Engineer: The site offers exposed strand edges, nonpolar patches and polar loops, so a binder must satisfy backbone hydrogen bonds while fitting side chains to a mixed surface. The target is an Ig-like domain-containing protein from placental mammals, and the binder is a 92-residue minibinder.

Target: NAGVTQTPKFHILETGQNTTLRCAQDMNHDSMYWYRQDLGHGLRLIRYSAGAGVTEKRDVPDGYRVSRSNTENFSLTLESATPSQTSVYFCASS

Starting binder: LSDLSQYSLEELRFMLRVLRRMREYFEGKEGPANFKFGPYKGLRIDGEIIVGPPHPPDEKDKNKTPKERAIDFLKALEREYEREIERKERAQ

Analyst: All structures and binding effects here come from computation, with none measured in a laboratory. The starting binder lays two strands against the target's strands, while its helices cover target Phe90, Val88 and Leu39. Each design is compared with the template, the best one so far.

Engineer: How does the replacement V51R, in the binder's second strand, change binding?

Analyst: It is predicted to erode binding sharply. Arginine keeps valine's backbone hydrogen bonds to target His11 and Leu13 and adds packing on Phe10 and Thr86. The contacts do not explain the loss, though a charge may be costly beside this partly nonpolar surface.

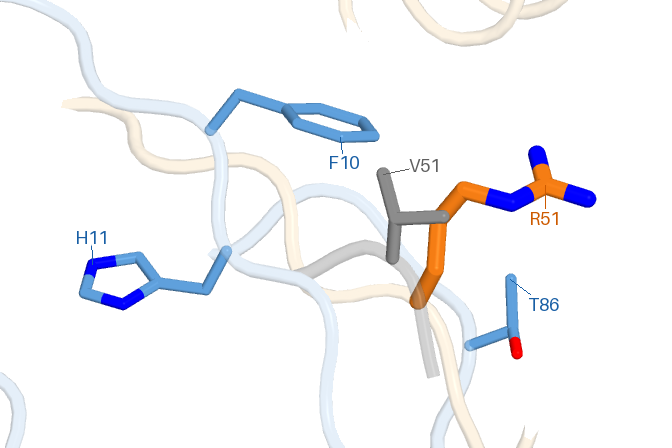
V51R near target Phe10, His11 and Thr86, with the old side chain gray, the new one orange and target residues blue. Only one of the repeated predictions is pictured each time, with dashes for its possible hydrogen bonds; the text counts only contacts that most of the models share.

Engineer: Do I45E, E48P and I49V together weaken or strengthen the grip?

Analyst: They weaken it in the prediction. In the binder's first strand, Glu45 loses isoleucine's packing on target Phe90. Loop residue 48 trades target Leu21 for Gln6, and Val49 only grazes the target, without the backbone bond to Lys9. Lost packing and pairing are plausible causes, but their shares are unknown.

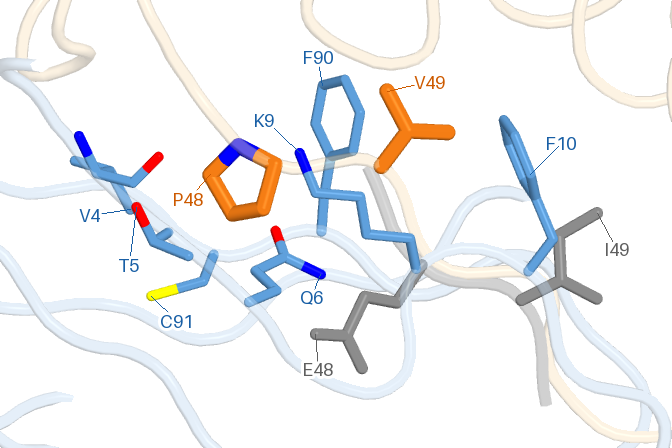
E48P and I49V near target Gln6, Lys9 and Phe10, with the old binder laid onto the new pose.

Engineer: Suppose V18Y, G47W and I50L are introduced. What happens?

Analyst: Binding would probably weaken. Helix residue 18 still rests on target Phe90, and loop residue Trp47 reaches Val88 and Phe90. Leu50 keeps target His11 and Leu13, exchanges Leu21 for Leu78 and Tyr89, and bonds to the Ser87 backbone. Added bulk brings contacts without a predicted benefit.

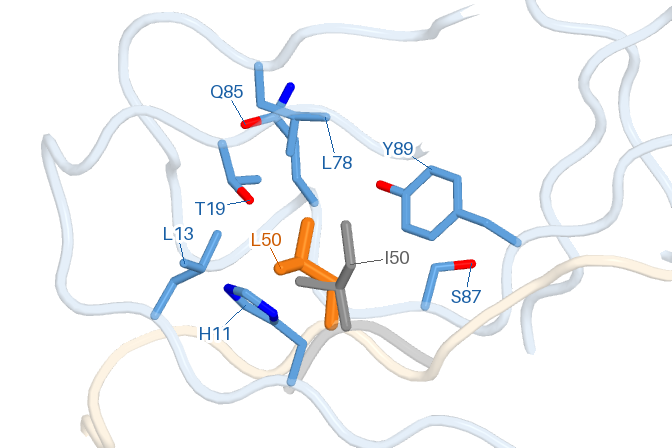
I50L among target His11, Leu13, Leu78 and Tyr89.

Engineer: What does L4H do to complex formation?

Analyst: Complex formation is predicted to be favoured, and this design becomes the template. In the binder's opening loop, leucine skims target Gly42, while histidine skims Gln37 and His41. A polar side chain may suit these surroundings, but such faint contacts explain little.

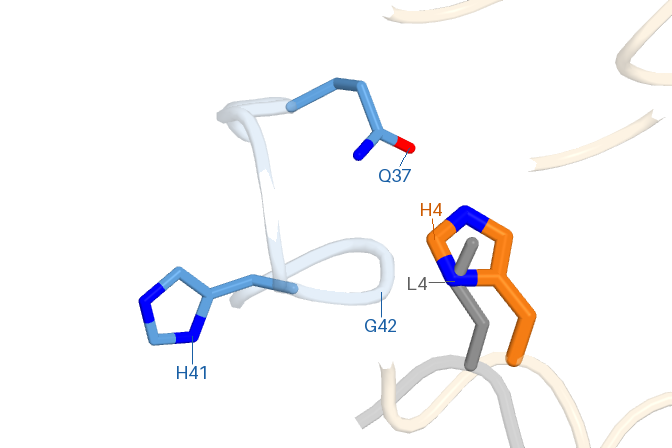
L4H beside target Gln37, His41 and Gly42.

Engineer: How do D3E, V51A and P54E affect binding?

Analyst: They erode predicted binding. Binder residue 3 loosens its contact with target His41, and Ala51 loses the backbone bond to Leu13. Loop residue 54 has no steady contact either way. Weaker strand pairing could contribute, though no replacement is isolated.

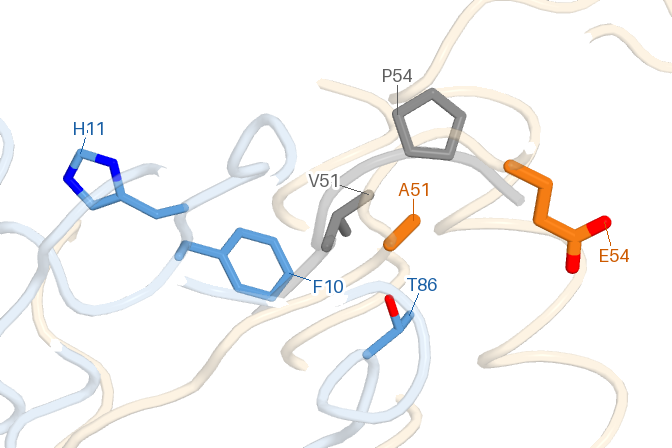
V51A and P54E, with target Phe10, His11 and Thr86.

Engineer: Is the grip stronger or weaker with E48G, I49V and V51L?

Analyst: Stronger, by prediction, and all three enter the template. Gly48 gives up packing on target Lys9 but keeps a backbone bond to Tyr89. Residue 49 moves from target Val88 to Phe10 and bonds to the backbones of Lys9 and His11. Leu51 adds Phe10 packing and a His11 backbone bond. The strand seems to pair more fully. I49V also appears in an earlier, weaker design, so its context may matter.

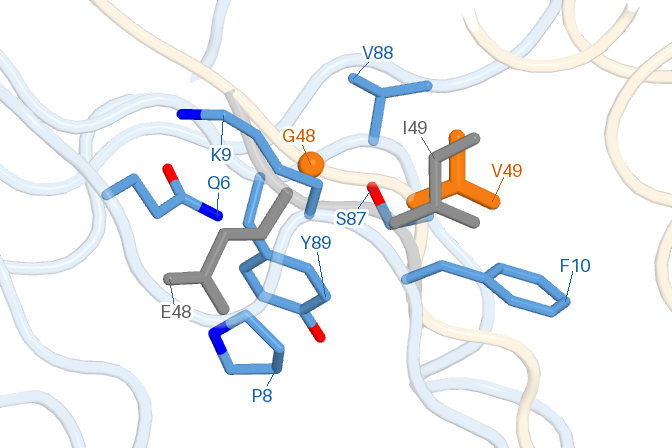
E48G and I49V near target Lys9, Phe10, Val88 and Tyr89.

Engineer: What would happen with L51R?

Analyst: Binding would probably weaken greatly. Arginine retains leucine's packing on target Phe10 and the backbone bonds to His11 and Leu13, while binder Asp3 loses its hydrogen bond to His41. With arginine faring badly here twice, I infer that the side chain's character matters even when pairing survives.

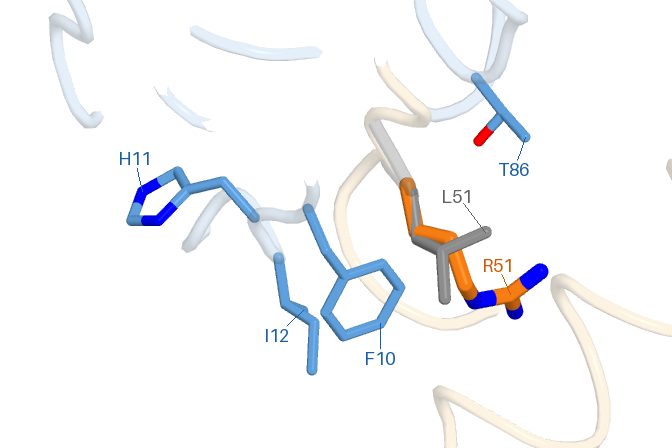
L51R near target Phe10, His11, Ile12 and Thr86.

Engineer: What is the outlook for the complex with Y81I, in the second helix?

Analyst: Its formation is predicted to be strongly disfavoured. Tyrosine packs on target Gln37 and hydrogen-bonds to it, whereas the shorter isoleucine has no hydroxyl and hardly reaches it. Binder Met15, Ile45 and Val49 also lose packing, suggesting that tyrosine helps seat the whole binder.

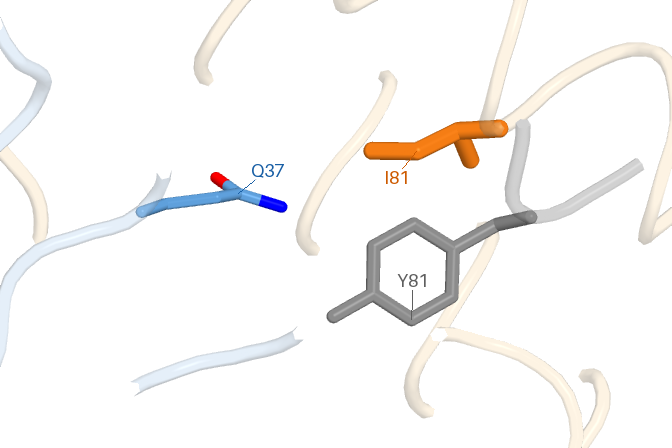
Y81I beside target Gln37.

Engineer: How does binding change with D3I, I50F and L74Q?

Analyst: The predicted loss is large. Ile3 cannot make aspartate's hydrogen bond to target His41. Phe50 retains most of isoleucine's contacts but trades target Leu21 for Thr19 and Leu78, and helix residue 74 only brushes Val88 in either form. The missing bond or an oversized ring could be responsible.

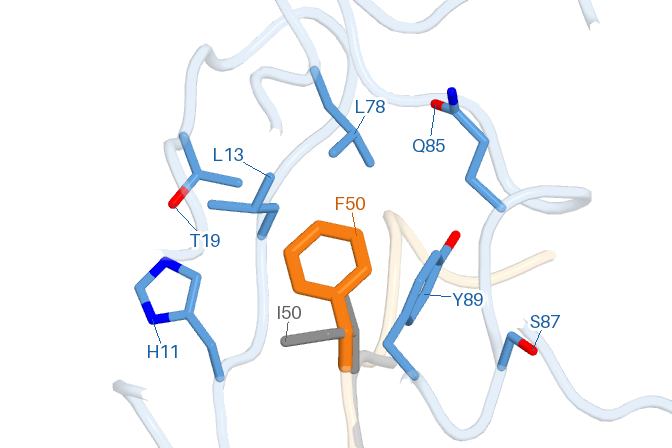
I50F among target His11, Leu13, Thr19, Leu78 and Tyr89.

Engineer: Do F35E, G52L and E80Q tighten or loosen the grip?

Analyst: They tighten the modelled grip and are carried into the template. Loop residue 35 has no steady target contact before or after. In the second strand, Leu52 exchanges glycine's bond to target Thr86 for backbone bonds to Leu13 and Thr15. Gln80 keeps glutamate's packing on target Leu39 and its bond to the Gly40 backbone. Binder Arg21 and Phe26 gain packing on Phe10 and His11, respectively, although some other contacts go. Extended strand pairing is a plausible cause, but the credit belongs to the set.

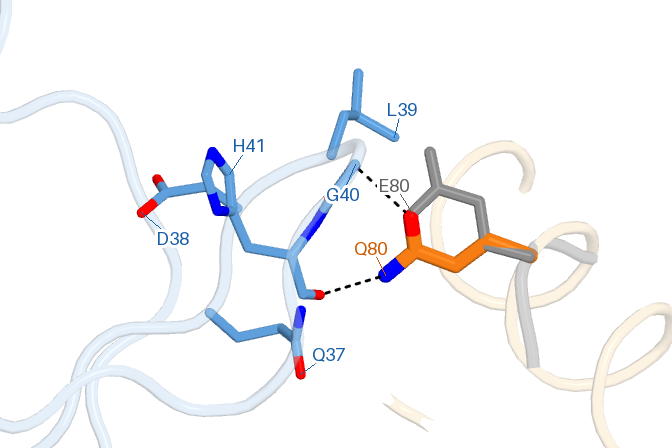
E80Q beside target Leu39, Gly40 and His41.

Engineer: Suppose L77E goes into the second helix. What follows?

Analyst: Binding would likely fall steeply. Leucine packs on target Gln37, Asp38 and Leu39. Glutamate adds hydrogen bonds to Gln37 and the Leu39 backbone, but brings a negative charge next to Asp38 and the nonpolar Leu39, which may outweigh them. Binder Asp46 also loses its backbone bond to Cys91.

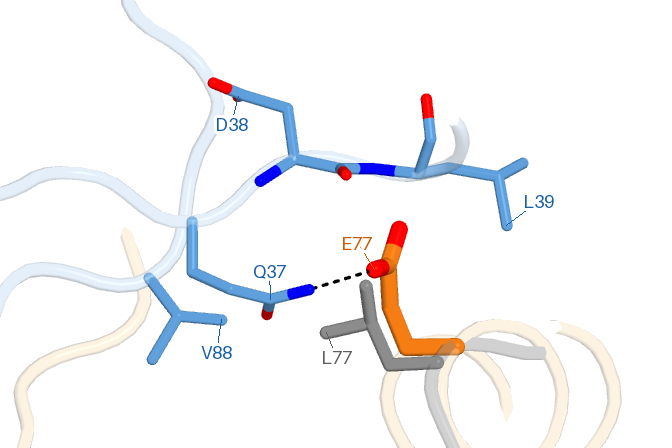
L77E near target Gln37, Asp38 and Leu39.

Engineer: How does complex formation respond to P53G, P54V and Q80M?

Analyst: It is heavily disfavoured in the prediction. The binder's two loop prolines rest on target Thr86 and Glu14, while their replacements make only glancing contacts. Met80 still packs on target Leu39 but loses the bond to the Gly40 backbone. A floppier loop and the missing polar anchor could both contribute.

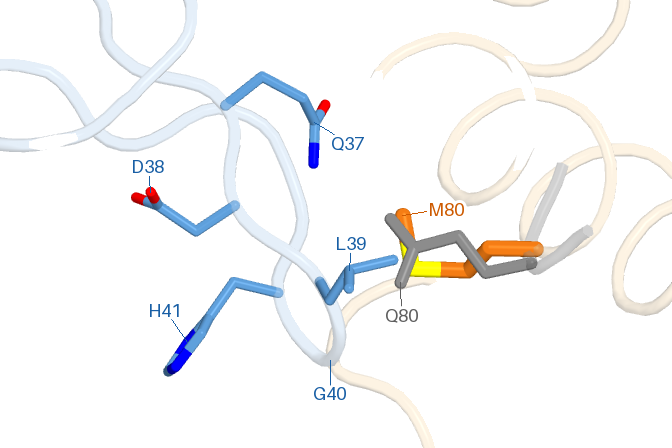
Q80M beside target Leu39, Gly40 and His41.

Engineer: What do Y7R, L52M and P66E do to binding?

Analyst: They erode predicted binding severely. Loop residue 7 stays at the fringe of target Leu43. Met52 packs on target Ile12 but lacks leucine's backbone bonds to Leu13 and Thr15, and helix residue Glu66 settles against Ile12 too. The end of the strand appears to come unpaired, though any of the three could matter.

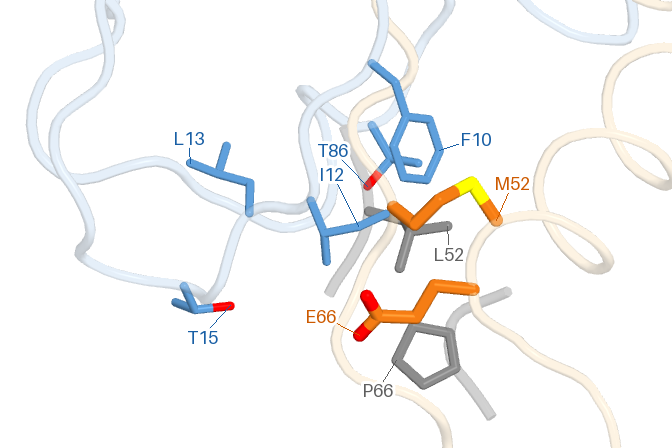
L52M and P66E near target Ile12, Leu13 and Thr15.

Engineer: Would S2E, L52Q and P53V strengthen or weaken the grip?

Analyst: They are expected to weaken it greatly. Binder residue 2 remains loosely beside the target's His41 loop. Gln52 keeps the backbone bond to target Leu13 but loses the one to Thr15. Val53 spreads onto Thr15, Ala81, Thr82 and Pro83 and bonds to Thr86, while binder Asp46 loses its Cys91 bond. The new contacts may come at the expense of strand pairing.

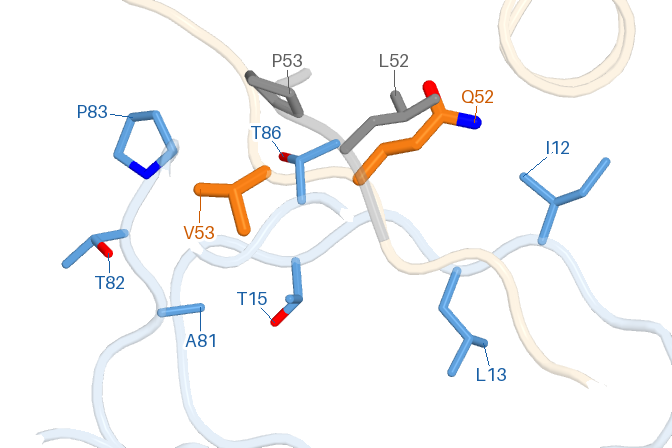
L52Q and P53V near target Leu13, Thr15, Pro83 and Thr86.

Engineer: What happens if G48A adds a methyl group between the strands?

Analyst: Binding would probably weaken. Alanine keeps glycine's backbone bond to target Phe10 and adds packing on Phe90, but binder Ile45 loses Ala92 and Asp46 loses packing on Gln6. Glycine may permit a backbone shape or close fit that a side chain disturbs.

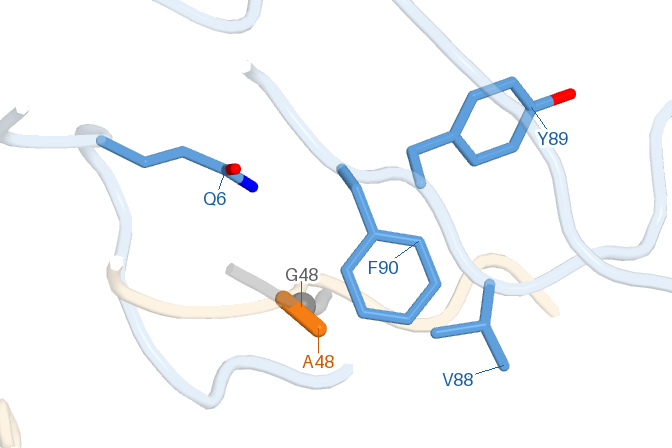
G48A near target Gln6, Val88, Tyr89 and Phe90.

Engineer: And complex formation with L51S?

Analyst: It is predicted to suffer greatly. In this template, Leu51 packs on target Leu13, Glu14, Thr15, Gln85 and Tyr89 and bonds to the Ser87 backbone. Serine loses that packing and pairs with His11 and Leu13 instead. Together with the arginine and alanine designs, this suggests a need for a sizeable nonpolar side chain.

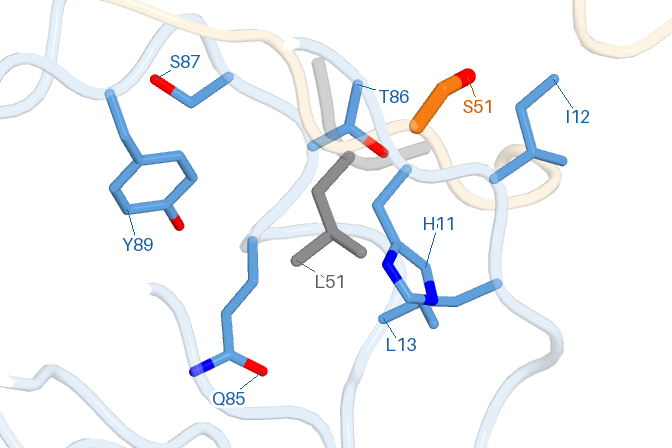
L51S near target His11, Leu13, Gln85, Ser87 and Tyr89.

Engineer: How is binding altered by M22F, L43D and I45S?

Analyst: It drops sharply in the prediction. Helix residue 22 still covers target Phe10 and Val88. Loop residue Asp43 abandons leucine's packing on target Tyr33, Tyr35 and Ala92 for a backbone bond to Ser93. Ser45 leaves Phe90 and Ala92 and bonds to Gln6 and Cys91. These polar bonds seem a poor exchange for covering an aromatic surface, though the individual effects are unresolved.

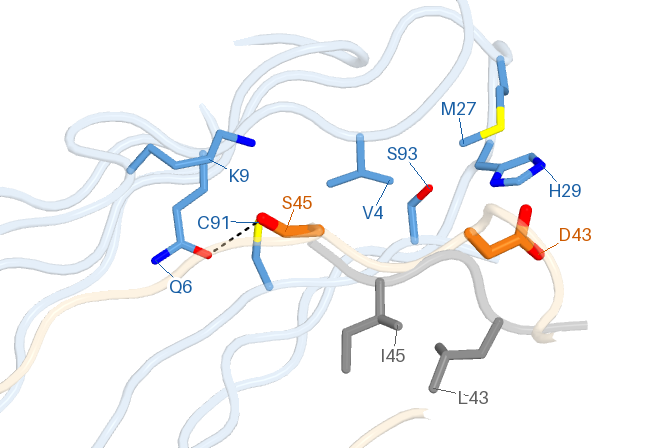
I45S and L43D near target Gln6, Cys91 and Ser93.

Engineer: Which design is best overall?

Analyst: The template carrying L4H, F35E, E48G, I49V, V51L, G52L and E80Q. Its predicted binding is far better than the start's, and its interface is modelled with confidence.

Final binder: LSDHSQYSLEELRFMLRVLRRMREYFEGKEGPANEKFGPYKGLRIDGGVILLPPHPPDEKDKNKTPKERAIDFLKALERQYEREIERKERAQ

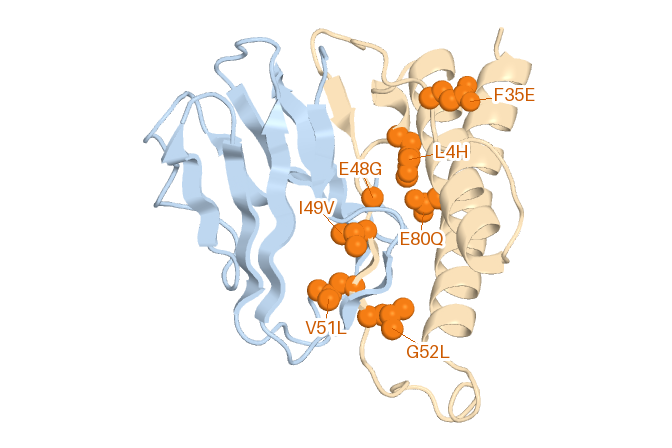
The whole final complex, with the target pale blue, the binder pale orange and side chains that differ from the start as orange spheres.

Engineer: What does this target want from a binder?

Analyst: The predictions favour backbone pairing supported by nonpolar packing. Binder Arg44 and Asp46 pair with target Ser93 and Cys91, and Asp46 also forms a salt bridge with Lys9. Binder residues 48 to 52 pair along the target stretch from Phe10 to Thr15 and with Ser87 and Tyr89. Single replacements support glycine at 48, leucine at 51, leucine at 77 against target Leu39, tyrosine at 81 for target Gln37, and histidine at 4 near target His41.

Less certainly, because they change only in groups, the predictions favour aliphatic side chains at binder positions 43, 45, 49 and 50, leucine at 52, prolines at 53 and 54, and a hydrogen-bonding side chain at 80. Binder Met15, Val18, Met22 and Phe26 cover the target's Phe90, Val88 and Phe10 surface. The predictions argue against arginine or serine at 51, glutamate at 77, alanine at 48 and isoleucine at 81, and against trading nonpolar packing or strand pairing for extra contacts elsewhere.